# Editing a nanobody against a DUF2442 domain protein

The target is a DUF2442 domain-containing protein from Verrucomicrobiota. The binder is a 118-residue nanobody, whose three variable loops, CDR1 to CDR3, usually do most of the gripping. Both chains are numbered sequentially from their first residue, so the nanobody numbers are not those of a standard antibody scheme.

Target sequence: MRSHLKALRHNGDFRIVFSYADGLVAELDFGQYVGMEQGPVVEALQDEQFFDQAFVDHGALTWPSGYDVCPDVLRFWCEQGRVCSHEETDAYFLHALPRAEPAGK

Starting design: QVQLQESGGGLVQAGGSLRLSCAASGTSFSVNIMGWYRQAPGKERELVAGITRAGLTKYADSVKSRFTISRDNAKNTVYLQMNSLKPEDTAVYYCAAFFIFHSSGFYWGQGTQVTVSS

Predicted structure:
């Protein structure tokens, strides 16, 4: 599972270092991201003390509130070396939509 | 719990048109990408069309110019206008939704049958 997050380490100032089993390591800055999102669950992330409580749950970046980031999305950002905008992320995954899937699986 | 409900399938003669709809429910979050796949008997489920929140679209080559995908973000609803239908378009059409955050993942509807007779 290439997108299965192995570990994370907080570096303060809304930065997290992510590590994957295949050797990918990336530091991402979530400072702009936490300011872009709406709703009480996401707005809690603006508190750095709460933000720093993120952990890995079943390979996903997760906060104690239950908020998570899709593992494939986080992997994409780590490969780009930055947290991408909603538009960039949506366009990437639109393009990456599978052309075909096996029947009945 | 996110749920997708398709409607609008049916039987139509070749050259005719159908409009499919699919509403996402069970979430207050807008769906990042919505789309349609189809599966004919004995074949793999294939992408038909996808659309982002901002309206960027992707189509399978086999349906370009004949099918149009659109969405209503306020209703979390995606549409597929299918014109100039051919017998080869006969399939079960599945709504698909992709969420990036909070209940993230790829979700499927139960499908709606489209049958195009010659």
């Amino acid at each position: 599972m290439r997108s299965h997050l192995k570990a994370l380490r907080h570096n303060g100032d809304f930065r997290i270092v992510f590590s994957y089993a295949d050797g990918l390591v990336a530091e991402l800055d979530f400072g702009q991201y936490v300011g872009m999102e709406q709703g009480p669950v996401v707005e809690a992330l603006q508190d750095e003390q709460f933000f720093d409580q993120a952990f890995v749950d079943h390979g996903a970046l997760t906060w104690p509130s239950g908020y998570d980031v899709c593992p494939d999305v986080l992997r994409f950002w780590c490969e780009q070396g930055r947290v991408c905008s909603h538009e960039e992320t949506d366009a990437y995954f639109l393009h990456a939509l599978p052309r075909a899937e096996p029947a009945g699986k | 719990q996110v749920q997708l409900q398709e409607s609008g399938g049916g039987l139509v003669q070749a050259g005719g048109s159908l409009r499919l709809s699919c509403a996402a429910s069970g979430t207050s979050f807008s769906v990042n990408i919505m789309g349609w796949y189809r599966q004919a008997p004995g074949k793999e489920r294939e992408l038909v069309a996808g659309i982002t929140r901002a309206g960027l679209t992707k189509y399978a080559d086999s349906v370009k110019s004949r099918f149009t995908i659109s969405r209503d973000n306020a209703k979390n609803t995606v549409y597929l206008q299918m014109n100039s239908l051919k017998p080869e378009d006969t399939a079960v059409y599945y709504c698909a939704a992709f969420f990036i955050f909070h209940s993230s993942g790829f979700y499927w509807g139960q499908g709606t049958q489209v049958t195009v007779s010659s």

The structures and binding effects described here are all computed, not measured, and whether any of these designs really binds is unknown.

In the starting model, the nanobody's CDR3 reaches into a pocket of the target. Binder F101 sits among target Y33, Y67, V69 and W77, while F98 rests on C70, V73 and F93. Backbone hydrogen bonds join I100 to target C70 and H102 to target D68. CDR1 and CDR2 cover the target stretch from D90 to H95, with T52 against D90 and L94, L56 against A91 and L94, and K58 beside L94. Framework residues Y37, R45, L47 and W108 hold the nearby loop from L97 to E101.

Each variant below was built on the best design so far, and replaced it only if it was predicted to bind better.

## F98W

This CDR3 substitution swapped one aromatic side chain for a larger one, and was computed to be neutral, so the starting design was kept. F98 had touched target C70, V73 and F93. W98 kept F93, gave up the other two and reached L97 instead. One greasy patch was probably exchanged for another of similar worth.

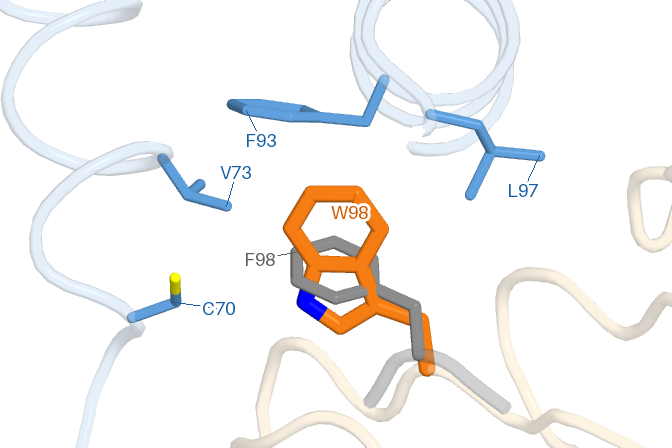
F98W in close-up, with the old side chain in gray, the new one in orange and target residues C70, V73, F93 and L97 in blue. Here and below, any dashes link polar atoms that lie close in one sampled model; a bond that most other predictions lack is treated as absent in the text.

## H102D

Also in CDR3, H102D was predicted to make next to no difference, and was not carried forward. H102 had leaned on target Y67 and made two backbone hydrogen bonds to D68, one to its backbone and one to its side chain. D102 lost these and put a negative charge near the negative D68. Neighboring S103 gained a hydrogen bond to D68, which may have offset some of the repulsion.

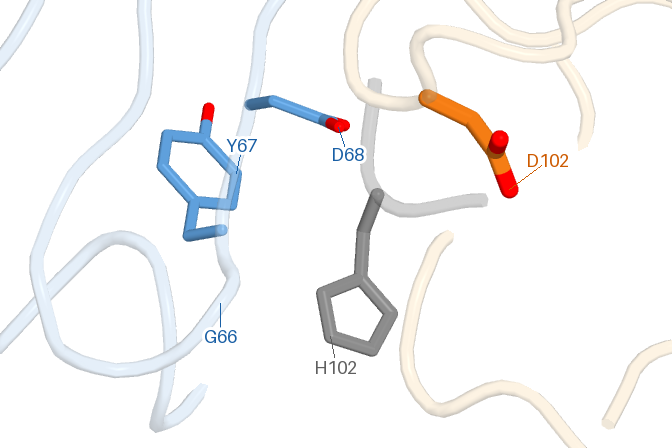
H102D in close-up, with target residues G66, Y67 and D68.

## G50S

G50 lies at the start of CDR2, where it only grazed target L94 and L97. Replacing it with serine was computed to be unfavorable, and the starting design stayed in place. The model no longer placed the binder with confidence, so there are no new contacts to compare. Even a small added side chain may be too much for this spot.

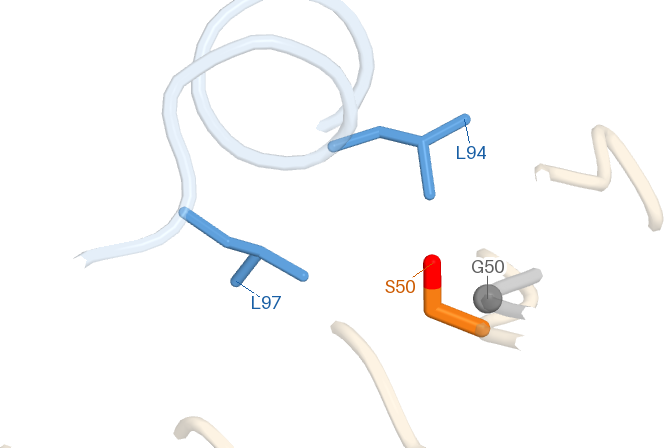
G50S in close-up, with target residues L94 and L97.

## F98L

Leucine at position 98 was computed to be unfavorable, and the variant was dropped. L98 still touched target F93 but lost C70 and V73. Nearby, binder L47 also lost its contact and its backbone hydrogen bond with target R99. Since tryptophan was predicted to be tolerated here, the smaller, non-aromatic side chain probably fills the site less well.

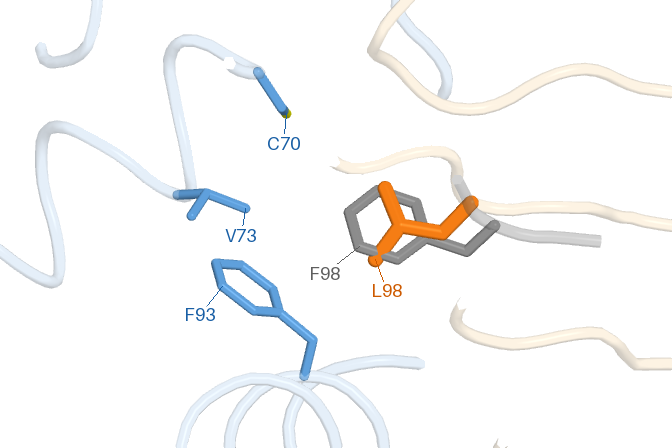
F98L in close-up, with target residues C70, V73 and F93.

## T57D

T57, near the end of CDR2, had only a glancing contact with target L94. The change to aspartate was predicted to leave binding about where it was, and was not kept. D57 had the same slight contact as before, so the new charge probably sits too far out to matter much.

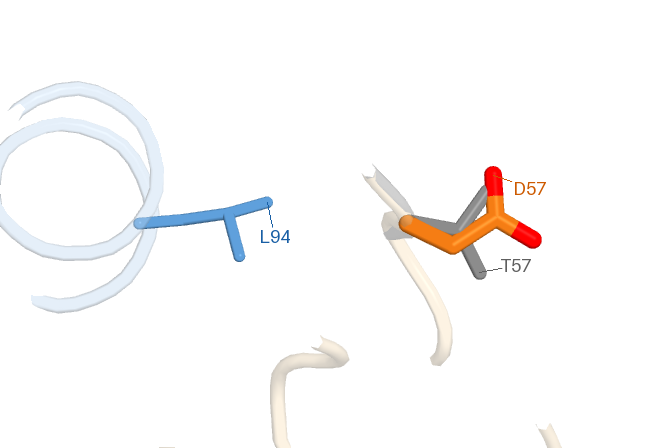
T57D in close-up, with target residue L94.

## T52P

T52 sits in the middle of CDR2, against target D90 and L94. Its replacement by proline was computed to be strongly unfavorable, and the starting design remained the one to beat. The binder lost its confident placement on the target. Proline stiffens the backbone, which may not suit this loop.

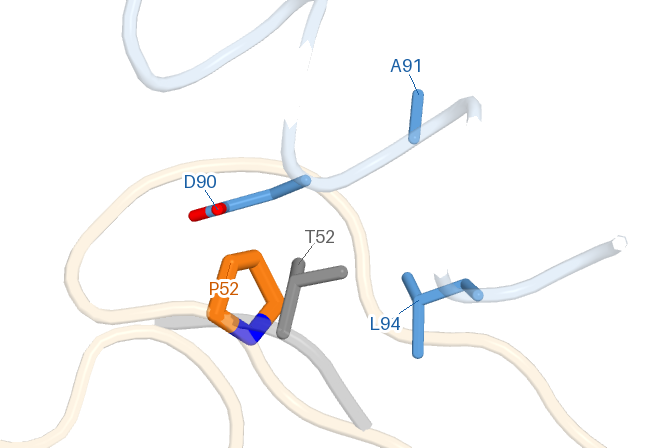
T52P in close-up, with target residues D90, A91 and L94.

## T52L + F99T + F101W

This variant joined one CDR2 substitution to two in CDR3, and the set was computed to be strongly unfavorable; it was discarded. Before the change, T52 touched target D90 and L94, F99 merely brushed C70, and F101 filled the pocket formed by Y33, Y67, V69 and W77. Afterward none of the three had a reliable position. T52P had already hinted that position 52 is sensitive, but the three effects cannot be separated here.

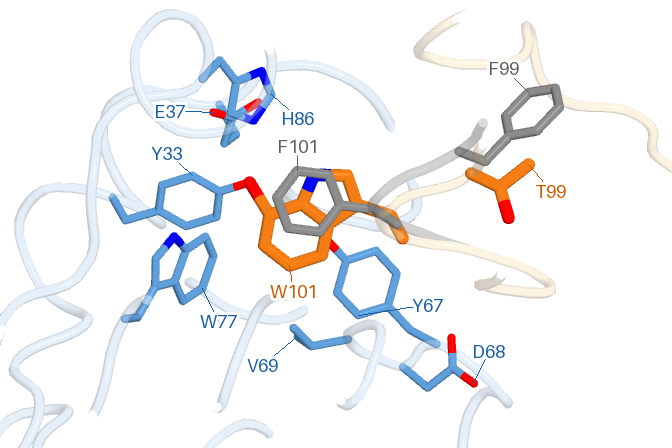
F101W and F99T in close-up, with target residues Y33, E37, Y67, D68, V69, W77 and H86.

## H102K

Lysine at position 102 was predicted to be neutral, like aspartate before it, and the starting design was kept. K102 lost the contact with target Y67 and both hydrogen bonds to D68, leaving only light contact with D68, V69 and C70. Its positive charge near the negative D68 may have made up for part of that loss.

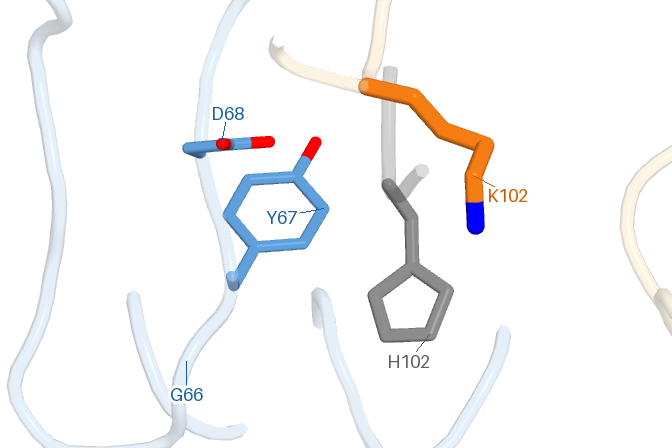
H102K in close-up, with target residues G66, Y67 and D68.

## R53L + L56T + F101L

Two CDR2 substitutions and one in CDR3 were tried together and computed to be unfavorable, so none was adopted. R53 had been only loosely near target H86 and D90, L56 had rested on A91 and L94, and F101 had filled its aromatic pocket. The model gave no dependable placement for the new residues. Losing greasy bulk at 56 and 101 is a plausible cause, but this variant cannot say which substitution did the harm.

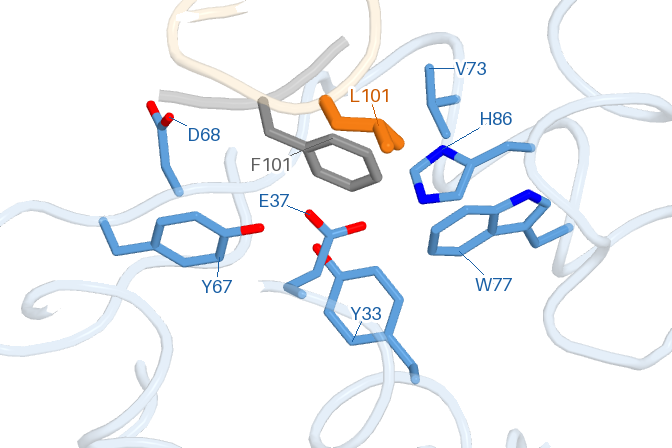
F101L in close-up, with target residues Y33, E37, Y67, D68, V73, W77 and H86.

## T57M

At position 57, methionine was computed to change little, and it too was left behind. M57 touched target L94 as lightly as threonine had. Small contacts appeared elsewhere, from binder F29 to target V42 and from E44 to A100, with no clear predicted benefit. As with T57D, the side chain is probably too peripheral to count for much.

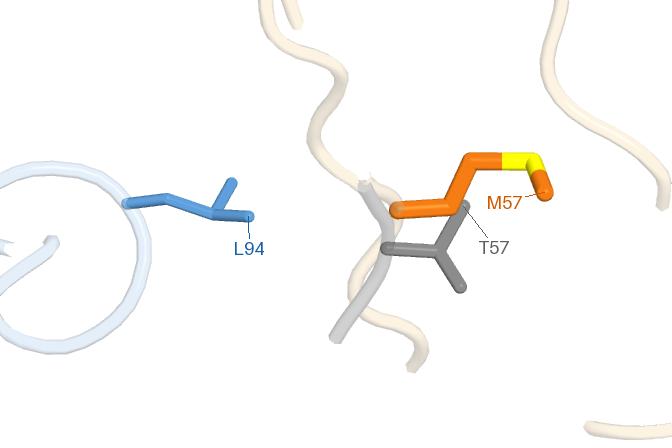
T57M in close-up, with target residue L94.

## G50V

Valine at position 50 was predicted to be unfavorable, and the design was not updated. V50 did make fuller contact with target L94 and L97 than glycine had. However, L47 lost its contact with L97, R45 its backbone hydrogen bond with E101, and I33 its contact with D90. The added bulk probably disturbed neighbors that were already well placed.

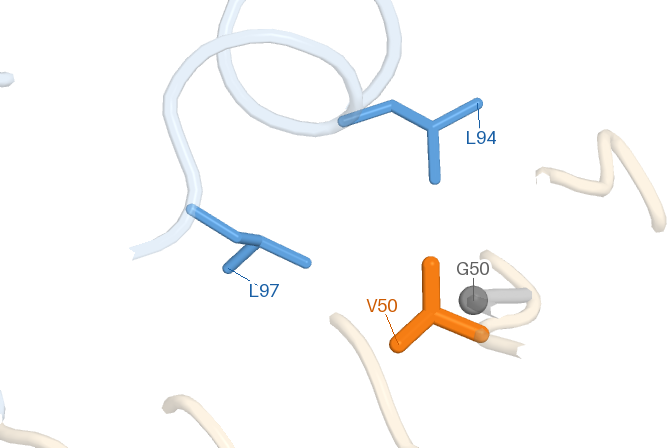
G50V in close-up, with target residues L94 and L97.

## K58R

K58 closes CDR2, where it lay against target L94 and its side chain hydrogen-bonded to the backbone of H95. Arginine was computed to be favorable here, and K58R became the best design so far. R58 made side-chain hydrogen bonds to the backbone of L94, H95 and L97, and touched all three residues. Its positive charge lies close to that of target R99, but the extra hydrogen bonds probably outweigh this.

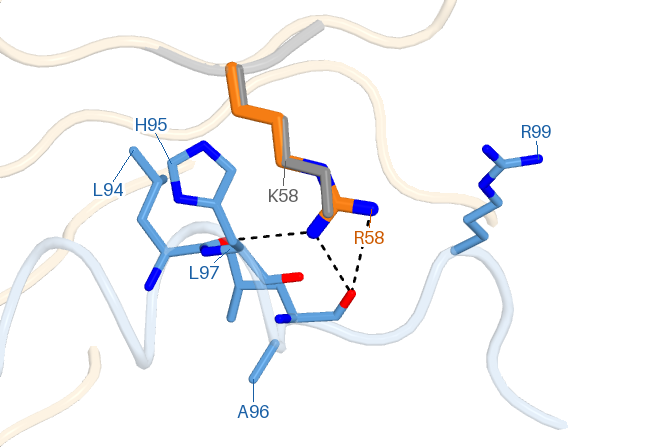
K58R in close-up, with target residues L94, H95, A96, L97 and R99.

## T52H

With R58 in place, T52 was changed to histidine. This was computed to be strongly unfavorable, and the K58R design was retained. T52 had touched target D90 and L94; with H52 the model lost its confident placement altogether. Histidine is much bulkier than threonine, and there may be no room for it.

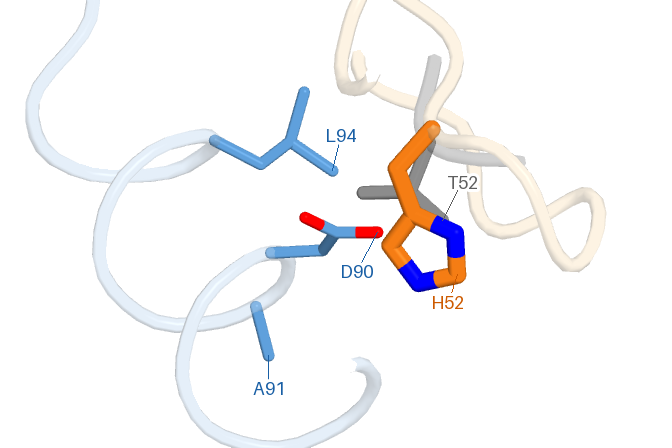
T52H in close-up, with target residues D90, A91 and L94.

## L56V

Trimming CDR2 residue L56 to valine was predicted to be unfavorable, and leucine stayed. L56 had touched both target A91 and L94, whereas V56 kept only L94. The shorter side chain probably covers less of this greasy surface.

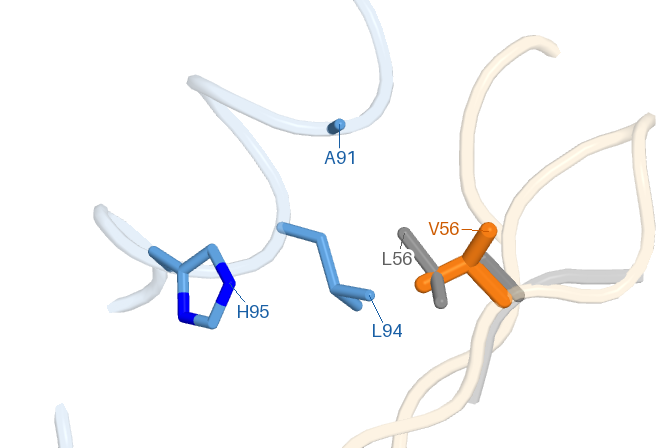
L56V in close-up, with target residues A91, L94 and H95.

## I100L

In CDR3, the exchange of isoleucine for leucine was computed to be favorable, and I100L joined K58R in the best design so far. L100 kept the backbone hydrogen bond with target C70 and the contacts with V73 and T89, and added one with F93. The two side chains are equally greasy but branch differently, so a better fit is the likely reason.

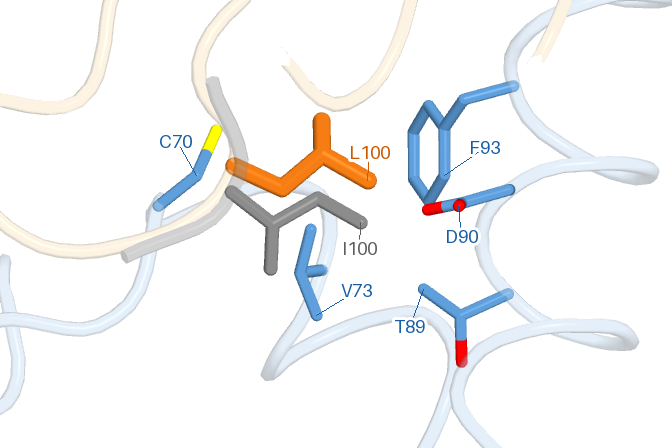
I100L in close-up, with target residues C70, V73, T89, D90 and F93.

## A54R + R58A + L100K

This variant changed two CDR2 residues and one in CDR3, and was predicted to be unfavorable as a set; the previous design was kept. R54 formed a salt bridge with target E87, which A54 had barely met. K100 formed another with D90 and a hydrogen bond to H86, but lost the contact with F93. A58 lost all of R58's hydrogen bonds to the target backbone. Two new salt bridges evidently did not rescue the set in the model, though the share of each substitution is unknown.

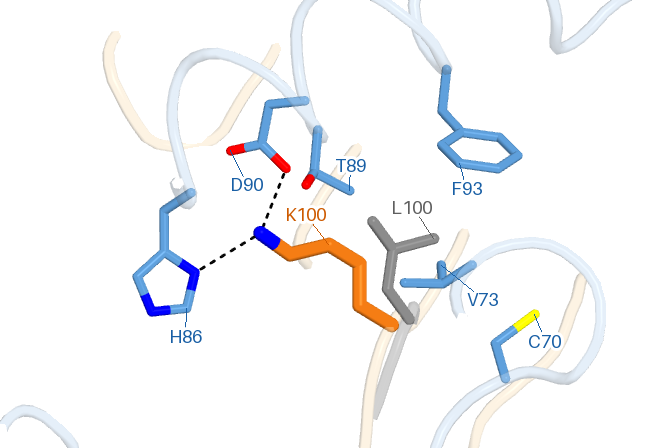
L100K in close-up, with target residues C70, V73, H86, T89, D90 and F93.

## A54S + F98W + H102G

One CDR2 and two CDR3 substitutions were combined here, and together they were computed to be favorable, so all three were carried forward. S54 had no steady contact with the target, much as A54 had only brushed E87. W98 gave up C70, kept F93 and gained L97, which I33 now touched too. G102 lost the contact with Y67 but kept both backbone hydrogen bonds to D68. F98W alone had been predicted to be neutral in the starting design, and the contacts do not show which substitution brought the gain.

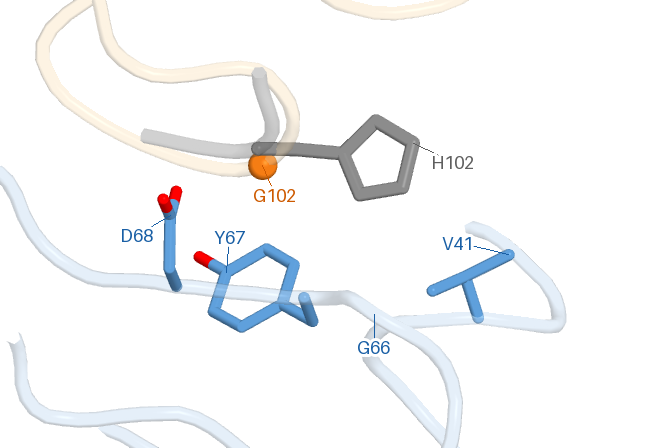
H102G in close-up, with target residues V41, G66, Y67 and D68.

## The final design

The last variant is the best overall. It carries A54S, K58R, F98W, I100L and H102G, and is predicted to bind far better than the starting design, with a confidently modelled interface.

Final design: QVQLQESGGGLVQAGGSLRLSCAASGTSFSVNIMGWYRQAPGKERELVAGITRSGLTRYADSVKSRFTISRDNAKNTVYLQMNSLKPEDTAVYYCAAWFLFGSSGFYWGQGTQVTVSS

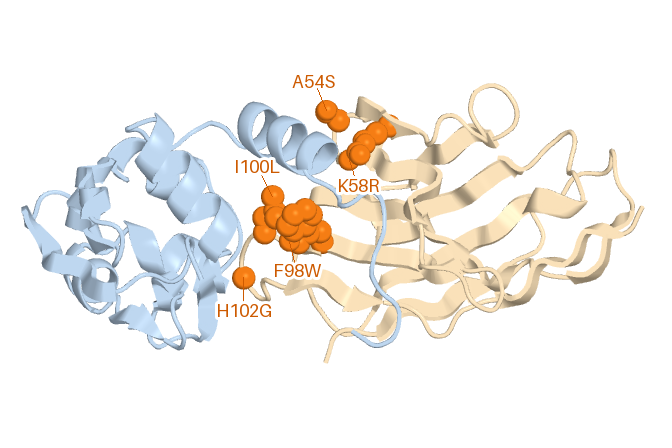
The whole final complex, with the target in pale blue, the binder in pale orange and the side chains that differ from the start shown as orange spheres.

## What this target wants from a binder

The predictions favor a greasy CDR3 that enters the pocket, anchored by backbone hydrogen bonds. Position 98 calls for a large aromatic: phenylalanine and tryptophan both served, while leucine was predicted to be worse. Position 100 favors leucine over isoleucine; lysine there was tried only in an unfavorable set. F101 fills the pocket of Y33, Y67, V69 and W77 and looks worth keeping, although it was changed only alongside other residues. Position 102 is forgiving, and its backbone bonds to D68 seem to matter more than its side chain.

In CDR2, the predictions favor leaving T52 alone, since both single replacements were strongly unfavorable, and keeping G50 free of any side chain. Position 56 needs the full length of leucine to cover A91 and L94. Position 58 favors arginine, which can hydrogen-bond to the target backbone from L94 to L97. Position 57 hardly matters.

What to avoid, then, is bulk at position 50, any change at 52, and smaller side chains at 56 and 98. New salt bridges at the rim are also a doubtful trade if they cost contacts that already work.